The target is isopentenyl-diphosphate delta-isomerase from Planctomycetes bacterium Poly30.

Target sequence: MSADQDPAMSPWGPRASEKLILVNEGDEVVGTATRAACHEGDGLLHRAFSVYLFDALGRLMIHRRHGSKPLWPGFWSNSCCSHPRHGEDVLEAARRRTKEELGLDVELVPIHRYAYRARYGDVGSEYELVHVFVGRCDPEEIDPDPEEIADLRLFDVEAMDEAIGEESIFTPWFRMAWPTVKERWEKALA

Starting nanobody binder, numbered sequentially along its chain: QVQLQESGGGLVQAGGSLRLSCTASGRTFSALDFGWFRQAPGKEREFVATVASYRGRTDYADSVKGRFTISRDNAKNTVYLQMNSLKPEDTAVYYCAAAFLAFSRDEDKYKYWGQGTQVTVSS

Predicted structure:
Amino acid sequence: MSADQDPAMSPWGPRASEKLILVNEGDEVVGTATRAACHEGDGLLHRAFSVYLFDALGRLMIHRRHGSKPLWPGFWSNSCCSHPRHGEDVLEAARRRTKEELGLDVELVPIHRYAYRARYGDVGSEYELVHVFVGRCDPEEIDPDPEEIADLRLFDVEAMDEAIGEESIFTPWFRMAWPTVKERWEKALA
Amino acid sequence: QVQLQESGGGLVQAGGSLRLSCTASGRTFSALDFGWFRQAPGKEREFVATVASYRGRTDYADSVKGRFTISRDNAKNTVYLQMNSLKPEDTAVYYCAAAFLAFSRDEDKYKYWGQGTQVTVSS
Repeated sequence: MSADQDPAMSPWGPRASEKLILVNEGDEVVGTATRAACHEGDGLLHRAFSVYLFDALGRLMIHRRHGSKPLWPGFWSNSCCSHPRHGEDVLEAARRRTKEELGLDVELVPIHRYAYRARYGDVGSEYELVHVFVGRCDPEEIDPDPEEIADLRLFDVEAMDEAIGEESIFTPWFRMAWPTVKERWEKALA
Repeated sequence: QVQLQESGGGLVQAGGSLRLSCTASGRTFSALDFGWFRQAPGKEREFVATVASYRGRTDYADSVKGRFTISRDNAKNTVYLQMNSLKPEDTAVYYCAAAFLAFSRDEDKYKYWGQGTQVTVSS
């Protein structure tokens, strides 16, 4: 019995059969596919989001992905990333996952949208049309889900610029989006 | 770049206490993780303690647990190592080290290093 037939046994985790929203480059819905199918091989282009949370001192909250994640396990990444479910609004999905993964109920502001593909060896790929959101956090209120998040840090912009050059440490989507987030976050949250 | 300077070393009797300080220059202090390492004459440098930039999480070598406390004061750009119940085997040069995302016992994870401060514990 292959792991693909039992969501709890899937290399993509217990949500492997969850339906994601397939889109074209214009962010138009073209279908659905399982979470597993979207990430196998070269991936299928699906709607996703990235959240970047800044505290009152202008420090970005970044997290270390749990070692059990199938793609980029143990890498450092922005505050929260995931996918809307079929039929779910992307902003509502971003708020929901931020609450689930970080224990935070925050207002989010859209600042960017882009598509990318990144392959992780022979394991699979991310192929996403990403809605990028920024918001505020209080570091004292963060309550991370230990099954999703192995570690956390707060980096001001200068420290983040200095650190982000390490490809072996940071996820490719974080490295791709950081210049745009850095440019736009203050105005968006003003 | 980050520059680190240790102070507070010296000669102390066994059972005594010392507090080491590590002052950091640069604008990224609050994002750095810090460690203390030590090297006795003729021995390899070994891990003593580390403190993370987030929520002040700490880790210690087994040989110093309960006796040493690492702490940080971001307002003063300073990391401390409080050393209590000192033993002759604690005699060493103590080094402050720092890097981004380096909450680790592994000295190879640390990018910036101080010049060291001598601690001598007489029996």

All structures and binding effects described here are predicted by computation, and none has been measured.

## Trial 1: D33E

The binder substitution D33E, in CDR1, raises predicted affinity. D33 forms a salt bridge with target R153, and E33 keeps it while also packing against that arginine. Glutamate's extra methylene probably offers better reach with the same charge. Although binder Y54 loses contact with target I142, E33 is carried forward.

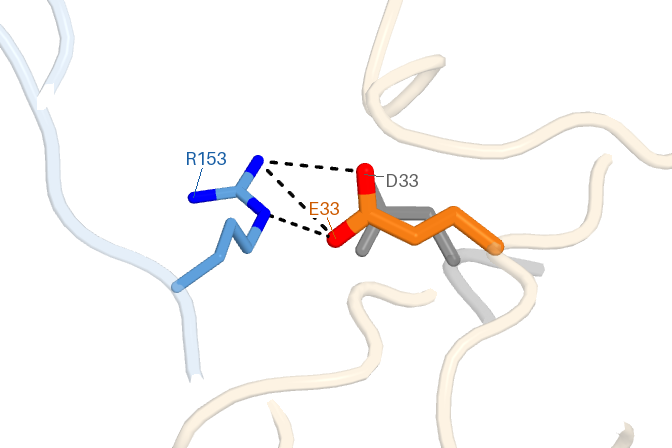
D33E beside target R153, with the old side chain in gray, the new one in orange and the target in blue. Throughout, dashed lines are the polar contacts of just the one model drawn; the text follows the consensus of the predictions, so the two can differ.

## Trial 2: F100L

With F100L in CDR3, the design ranks far lower than the best design so far. F100 lies against target F155 and the helix residues A159, E162 and A163, whereas the leucine variant cannot be placed reliably. In this sequence context, the smaller side chain may cover the patch too poorly. F100 stays.

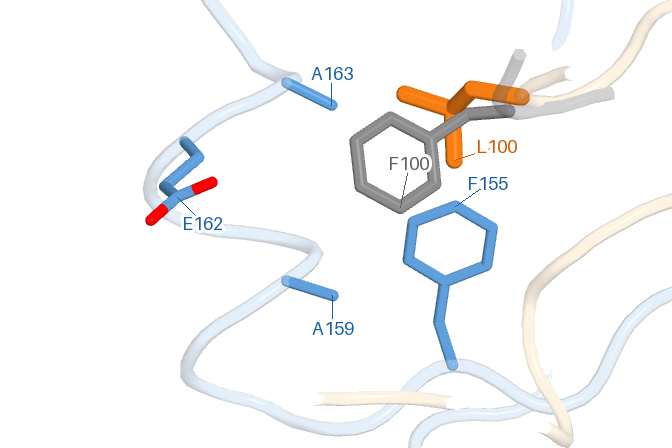
F100L with target F155, A159, E162 and A163.

## Trial 3: R55L, R57P, L101G

Together, R55L and R57P in CDR2 and L101G in CDR3 sharply lower predicted affinity. Beforehand, R55 hydrogen-bonds to the backbone of target P139, R57 pairs with target D151, and L101 nestles against target W76, R153, F155 and F170. The variant has no dependable binding mode. Losing the arginines' polar groups or the leucine's nonpolar surface could each explain this, and all three substitutions are dropped.

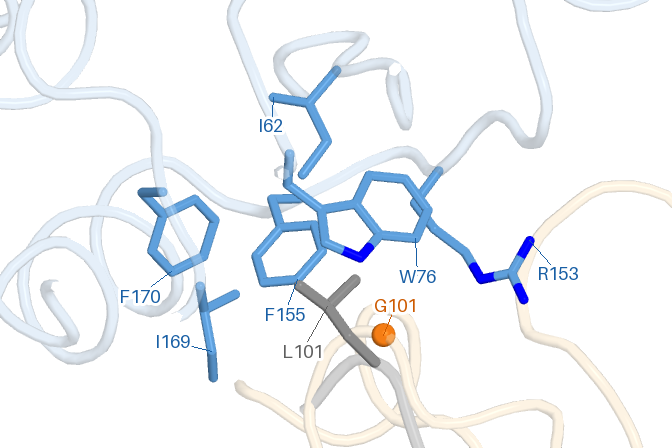
L101G with target I62, W76, R153, F155, I169 and F170.

## Trial 4: R27A, Y54Q, R55K

R27A in CDR1, with Y54Q and R55K in CDR2, is expected to hurt binding. A27 gives up the salt bridge to target E158 and only grazes E162. Q54 gains a hydrogen bond to the backbone of target L154 but loses the tyrosine's contact with L152. K55 stays positive yet no longer bonds to target P139.

Binder T28, E33 and F100 also lose some packing. The new hydrogen bond apparently cannot offset these losses, and the set is discarded.

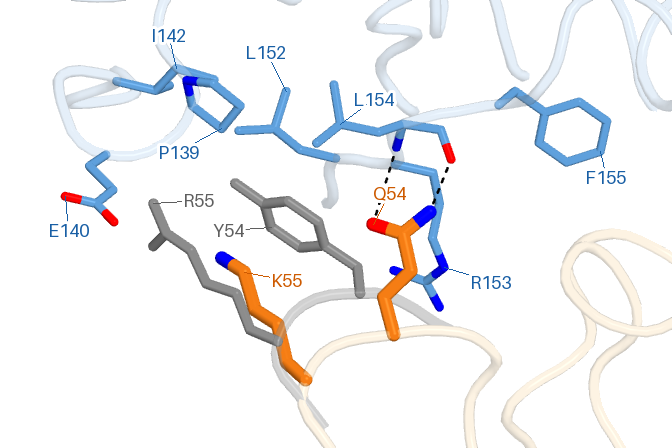
Y54Q and R55K with target P139, E140, I142 and L152 through F155.

## Trial 5: S53P, R55E, F100H, L101K

A variant carrying S53P, R55E, F100H and L101K is much less likely to bind, by the model. Its position on the target is uncertain. S53 has only slight contact with target R153, but the other substitutions reverse the charge that faces target P139 and put polar or charged groups against the nonpolar surface around target F155. Any of these could be costly, and none is kept.

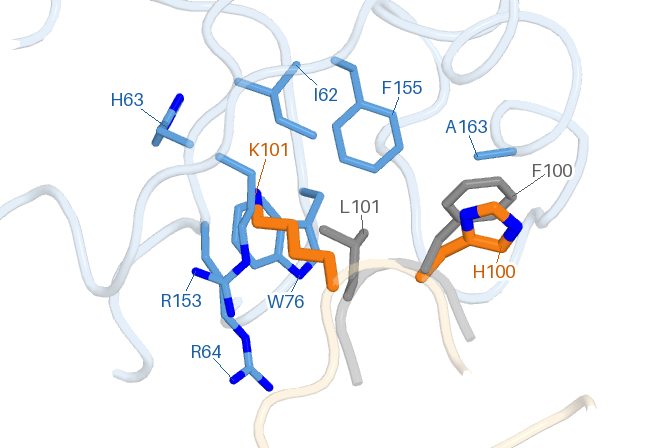
L101K and F100H laid onto the earlier design's pose, with target I62, H63, R64, W76, R153, F155 and A163.

## Trial 6: T28V, R57Y, L101Q

The combination of T28V, R57Y and L101Q ranks far lower. No reliable complex emerges to show whether V28 preserves the threonine's contact with target E158 and A159. Tyrosine cannot replace the R57 salt bridge to target D151, and glutamine brings a polar amide to the aromatic surface that L101 occupies. Both are plausible causes, and the best design so far is unchanged.

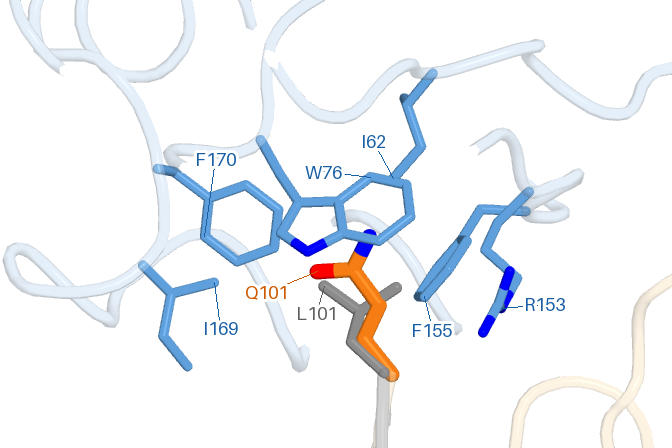
L101Q laid onto the earlier design's pose, with target I62, W76, R153, F155, I169 and F170.

## Trial 7: L101F

Predicted affinity falls with L101F. The phenylalanine retains the leucine's contacts with target W76, R153, F155 and F170 and also reaches I169, so the contacts do not explain the decline. The site may suit leucine's branched shape better than a larger, flat ring. L101 stays.

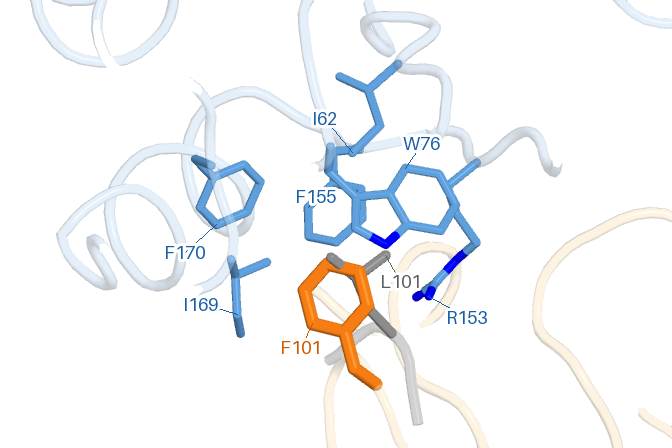
L101F with target I62, W76, R153, F155, I169 and F170.

## Trial 8: R27N, E33L, R57N, F100S

Introducing R27N, E33L, R57N and F100S is expected to hurt binding greatly. The first three remove the charges that pair with target E158, R153 and D151, respectively, while serine removes the ring that covers target F155 and the adjoining helix. The model cannot settle on a bound arrangement, and the individual costs are inseparable. The variant is set aside.

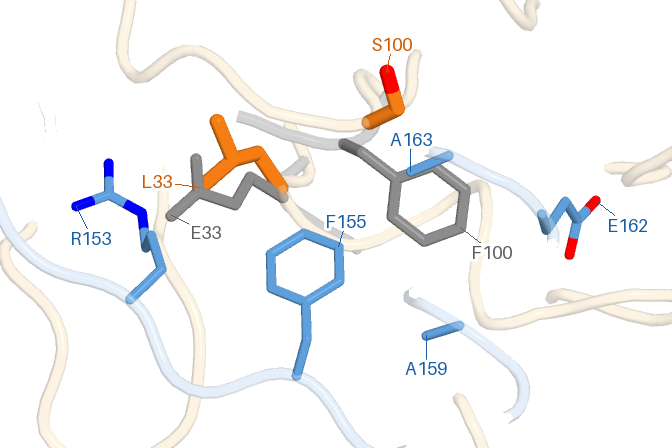
F100S and E33L laid onto the earlier design's pose, with target R153, F155, A159, E162 and A163.

## Trial 9: T28Y, A31W, Y54L

With T28Y and A31W in CDR1 and Y54L in CDR2, predicted affinity drops steeply. T28 and A31 are small residues lying against the target, at E158 and A159 and at F155 respectively, so large rings may crowd the interface. Leucine may also cover target L152 through L154 less well than Y54. With no trustworthy pose these remain inferences, and none of the substitutions is retained.

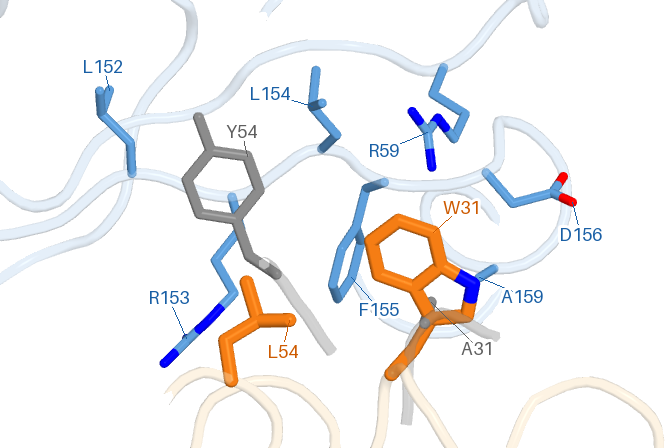
A31W and Y54L with target R59, L152 through D156, and A159.

## Trial 10: T28S, A52V, Y112K

T28S in CDR1, A52V in CDR2 and Y112K in CDR3 together rank higher. S28 keeps the threonine's contact with target A159 but not with E158. V52 reaches target R153, which alanine does not steadily touch, and K112 loses the tyrosine's glancing contact with target E162. Added packing around R153 may contribute, although no substitution is tested alone. All three are carried forward.

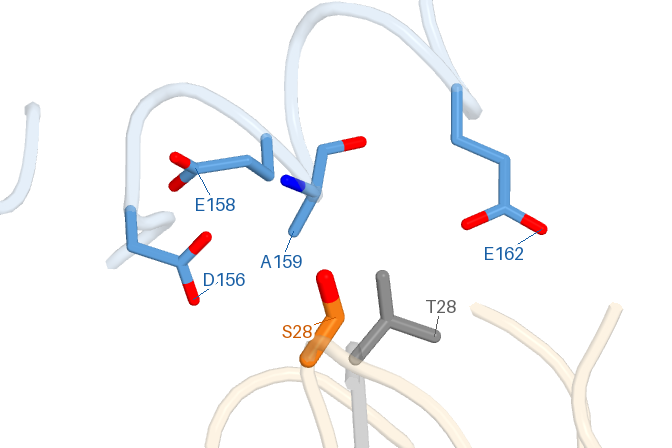
T28S with target D156, E158, A159 and E162.

## Trial 11: S53L, R55K, R57Q, F100S

The set S53L, R55K, R57Q and F100S makes binding much less likely, by the model. In the best design so far, S53 brushes target R153, R55 bonds to the backbone of target P139 and I142, and R57 pairs with target D151. The variant yields no reliable pose. Losing both guanidinium groups, along with the nonpolar bulk of F100 over target F155, may remove too much of the interface. The set is rejected.

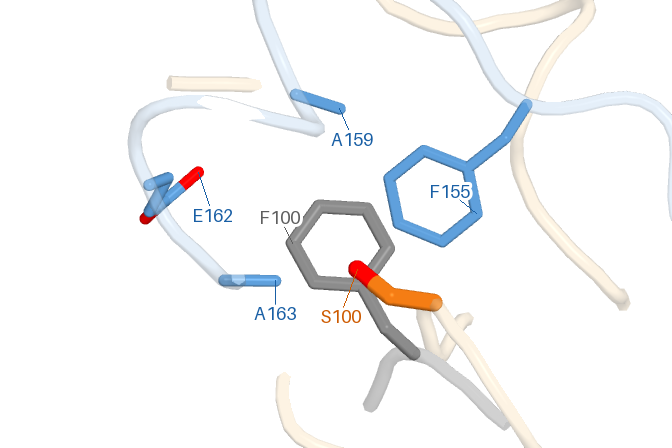
F100S with target F155, A159, E162 and A163.

## Trial 12: A31S, G56S, A99G, F100L

Predicted affinity rises when A31S, G56S, A99G and F100L are combined. S31 keeps the alanine's packing against target F155 and adds hydrogen bonds to the backbone of target L154 and D156. L100 holds F155, A159 and E162 but loses A163. Positions 56 and 99 make no lasting target contact before or after. Binder S28 loses its packing with target A159, and binder Y54 with target M61 and R153.

F100L alone ranks far lower in trial 2, so its effect appears to depend on the surrounding sequence. The serine's new hydrogen bonds may compensate, or G99 may let CDR3 seat leucine differently. All four substitutions are carried forward.

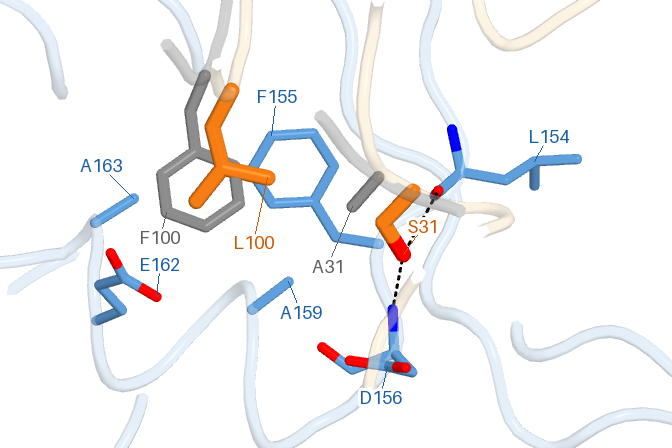
F100L and A31S with target L154, F155, D156, A159, E162 and A163.

## Trial 13: S53K

S53K, in CDR2, ranks lower. Serine only skims target R153, whereas lysine puts a positive charge near target R59. Binder Y54 and L100 gain packing, but CDR1 loses R27's packing with target E158, the S28 hydrogen bond to target D156 and the S31 bond to target L154. Charge repulsion may shift the binder enough to loosen CDR1. S53 stays.

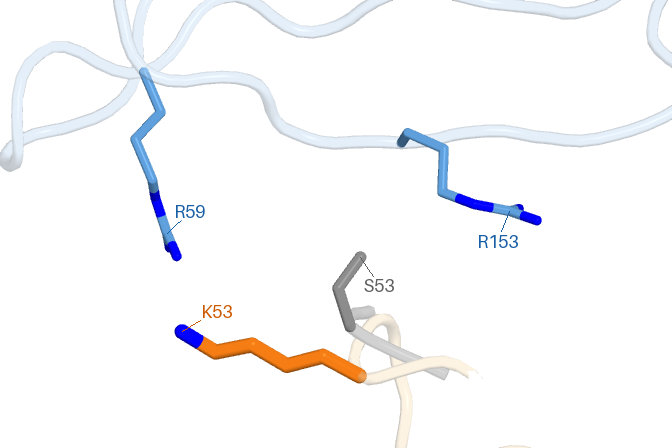
S53K with target R59 and R153.

## Trial 14: L100M

The substitution L100M is expected to hurt. Methionine keeps the leucine's contacts with target F155, A159 and E162 and extends to A163, but binder S31 loses its hydrogen bond to target L154. That bond is also absent in trial 13, which suggests that it may matter more here than extra packing. L100 is retained.

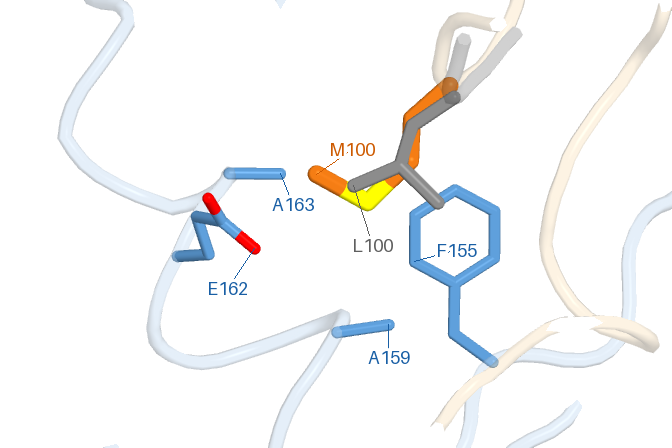
L100M with target F155, A159, E162 and A163.

## Trial 15: S31D, V52W, R55W, L100F

Combining S31D, V52W, R55W and L100F produces a large fall in predicted affinity. The complex cannot be modelled reliably. Aspartate replaces the hydroxyl at the backbone of target L154 and D156 and may repel D156. The tryptophans add bulk near target R153 and remove the arginine that bonds to target P139 and I142. Phenylalanine at 100 works in earlier predicted complexes, though it is not isolated here. None is kept.

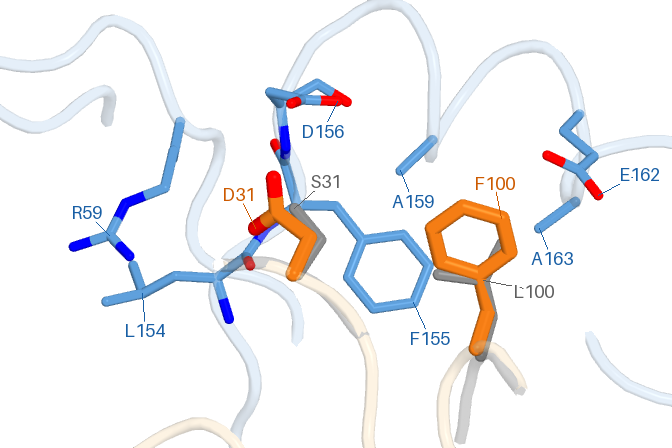
S31D and L100F laid onto the earlier design's pose, with target R59, L154, F155, D156, A159, E162 and A163.

## Trial 16: S53T, R55H, L101D, F103W

The design with S53T, R55H, L101D and F103W ranks far lower. Its placement is unresolved. S53 and F103 have only marginal contact with target R153. Likelier causes are histidine's shorter reach toward target P139 and I142, and the aspartate charge against target W76, F155 and F170. The variant is discarded.

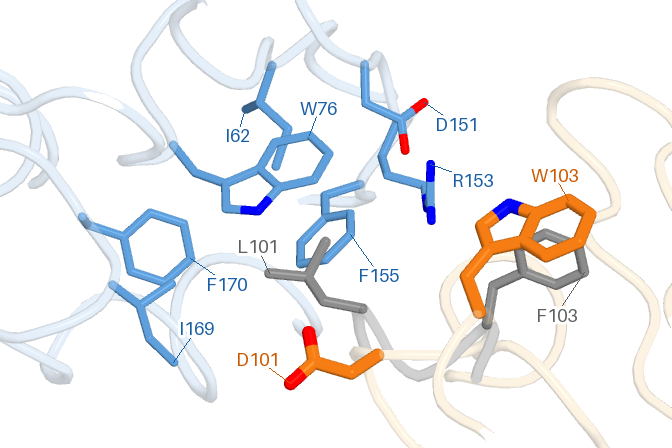
L101D and F103W laid onto the earlier design's pose, with target I62, W76, D151, R153, F155, I169 and F170.

## Final design and target preferences

The best design overall comes from trial 12 and carries T28S, A31S, D33E, A52V, G56S, A99G, F100L and Y112K. It ranks far higher than the start, and its interface is predicted with confidence.

Final sequence: QVQLQESGGGLVQAGGSLRLSCTASGRSFSSLEFGWFRQAPGKEREFVATVVSYRSRTDYADSVKGRFTISRDNAKNTVYLQMNSLKPEDTAVYYCAAGLLAFSRDEDKYKKWGQGTQVTVSS

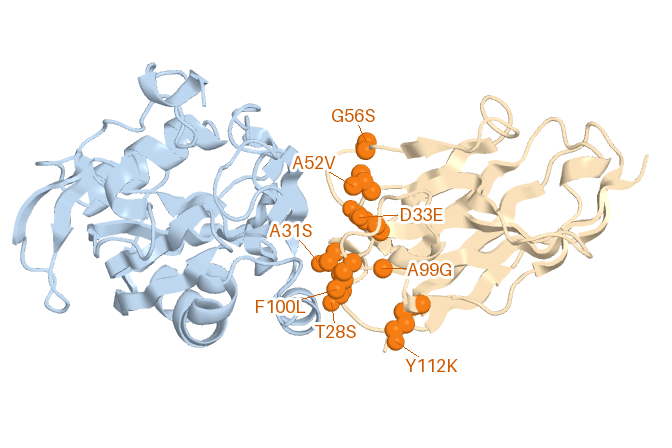
The final complex, with the target in pale blue, the binder in pale orange and side chains that differ from the start as orange spheres.

The predictions favor a binder that covers the target strand from D151 to F155 and its neighboring helix. At the nonpolar center, they favor leucine at binder position 101, against target W76, R153, F155 and F170. Position 100 calls for a hydrophobic side chain over target F155, A159 and E162, with phenylalanine preferred early and leucine suiting the final sequence.

Around this center, they favor complementary charges: binder E33 with target R153, binder R27 with target E158, and binder R57 with target D151, despite its proximity to R153. Small hydroxyl side chains at binder positions 28 and 31 bond to target D156 and the L154 backbone. Binder Y54 covers target L152 and L154, and binder R55 bonds to the backbone of target P139 and I142. Apart from E33, support for these peripheral choices comes from contacts and grouped substitutions.

The predictions disfavor lysine at binder position 53 near target R59, phenylalanine at 101 and, in the final sequence, methionine at 100. Grouped trials also caution against polar residues at 100 or 101, large rings at 28 and 31, and replacing the interface arginines.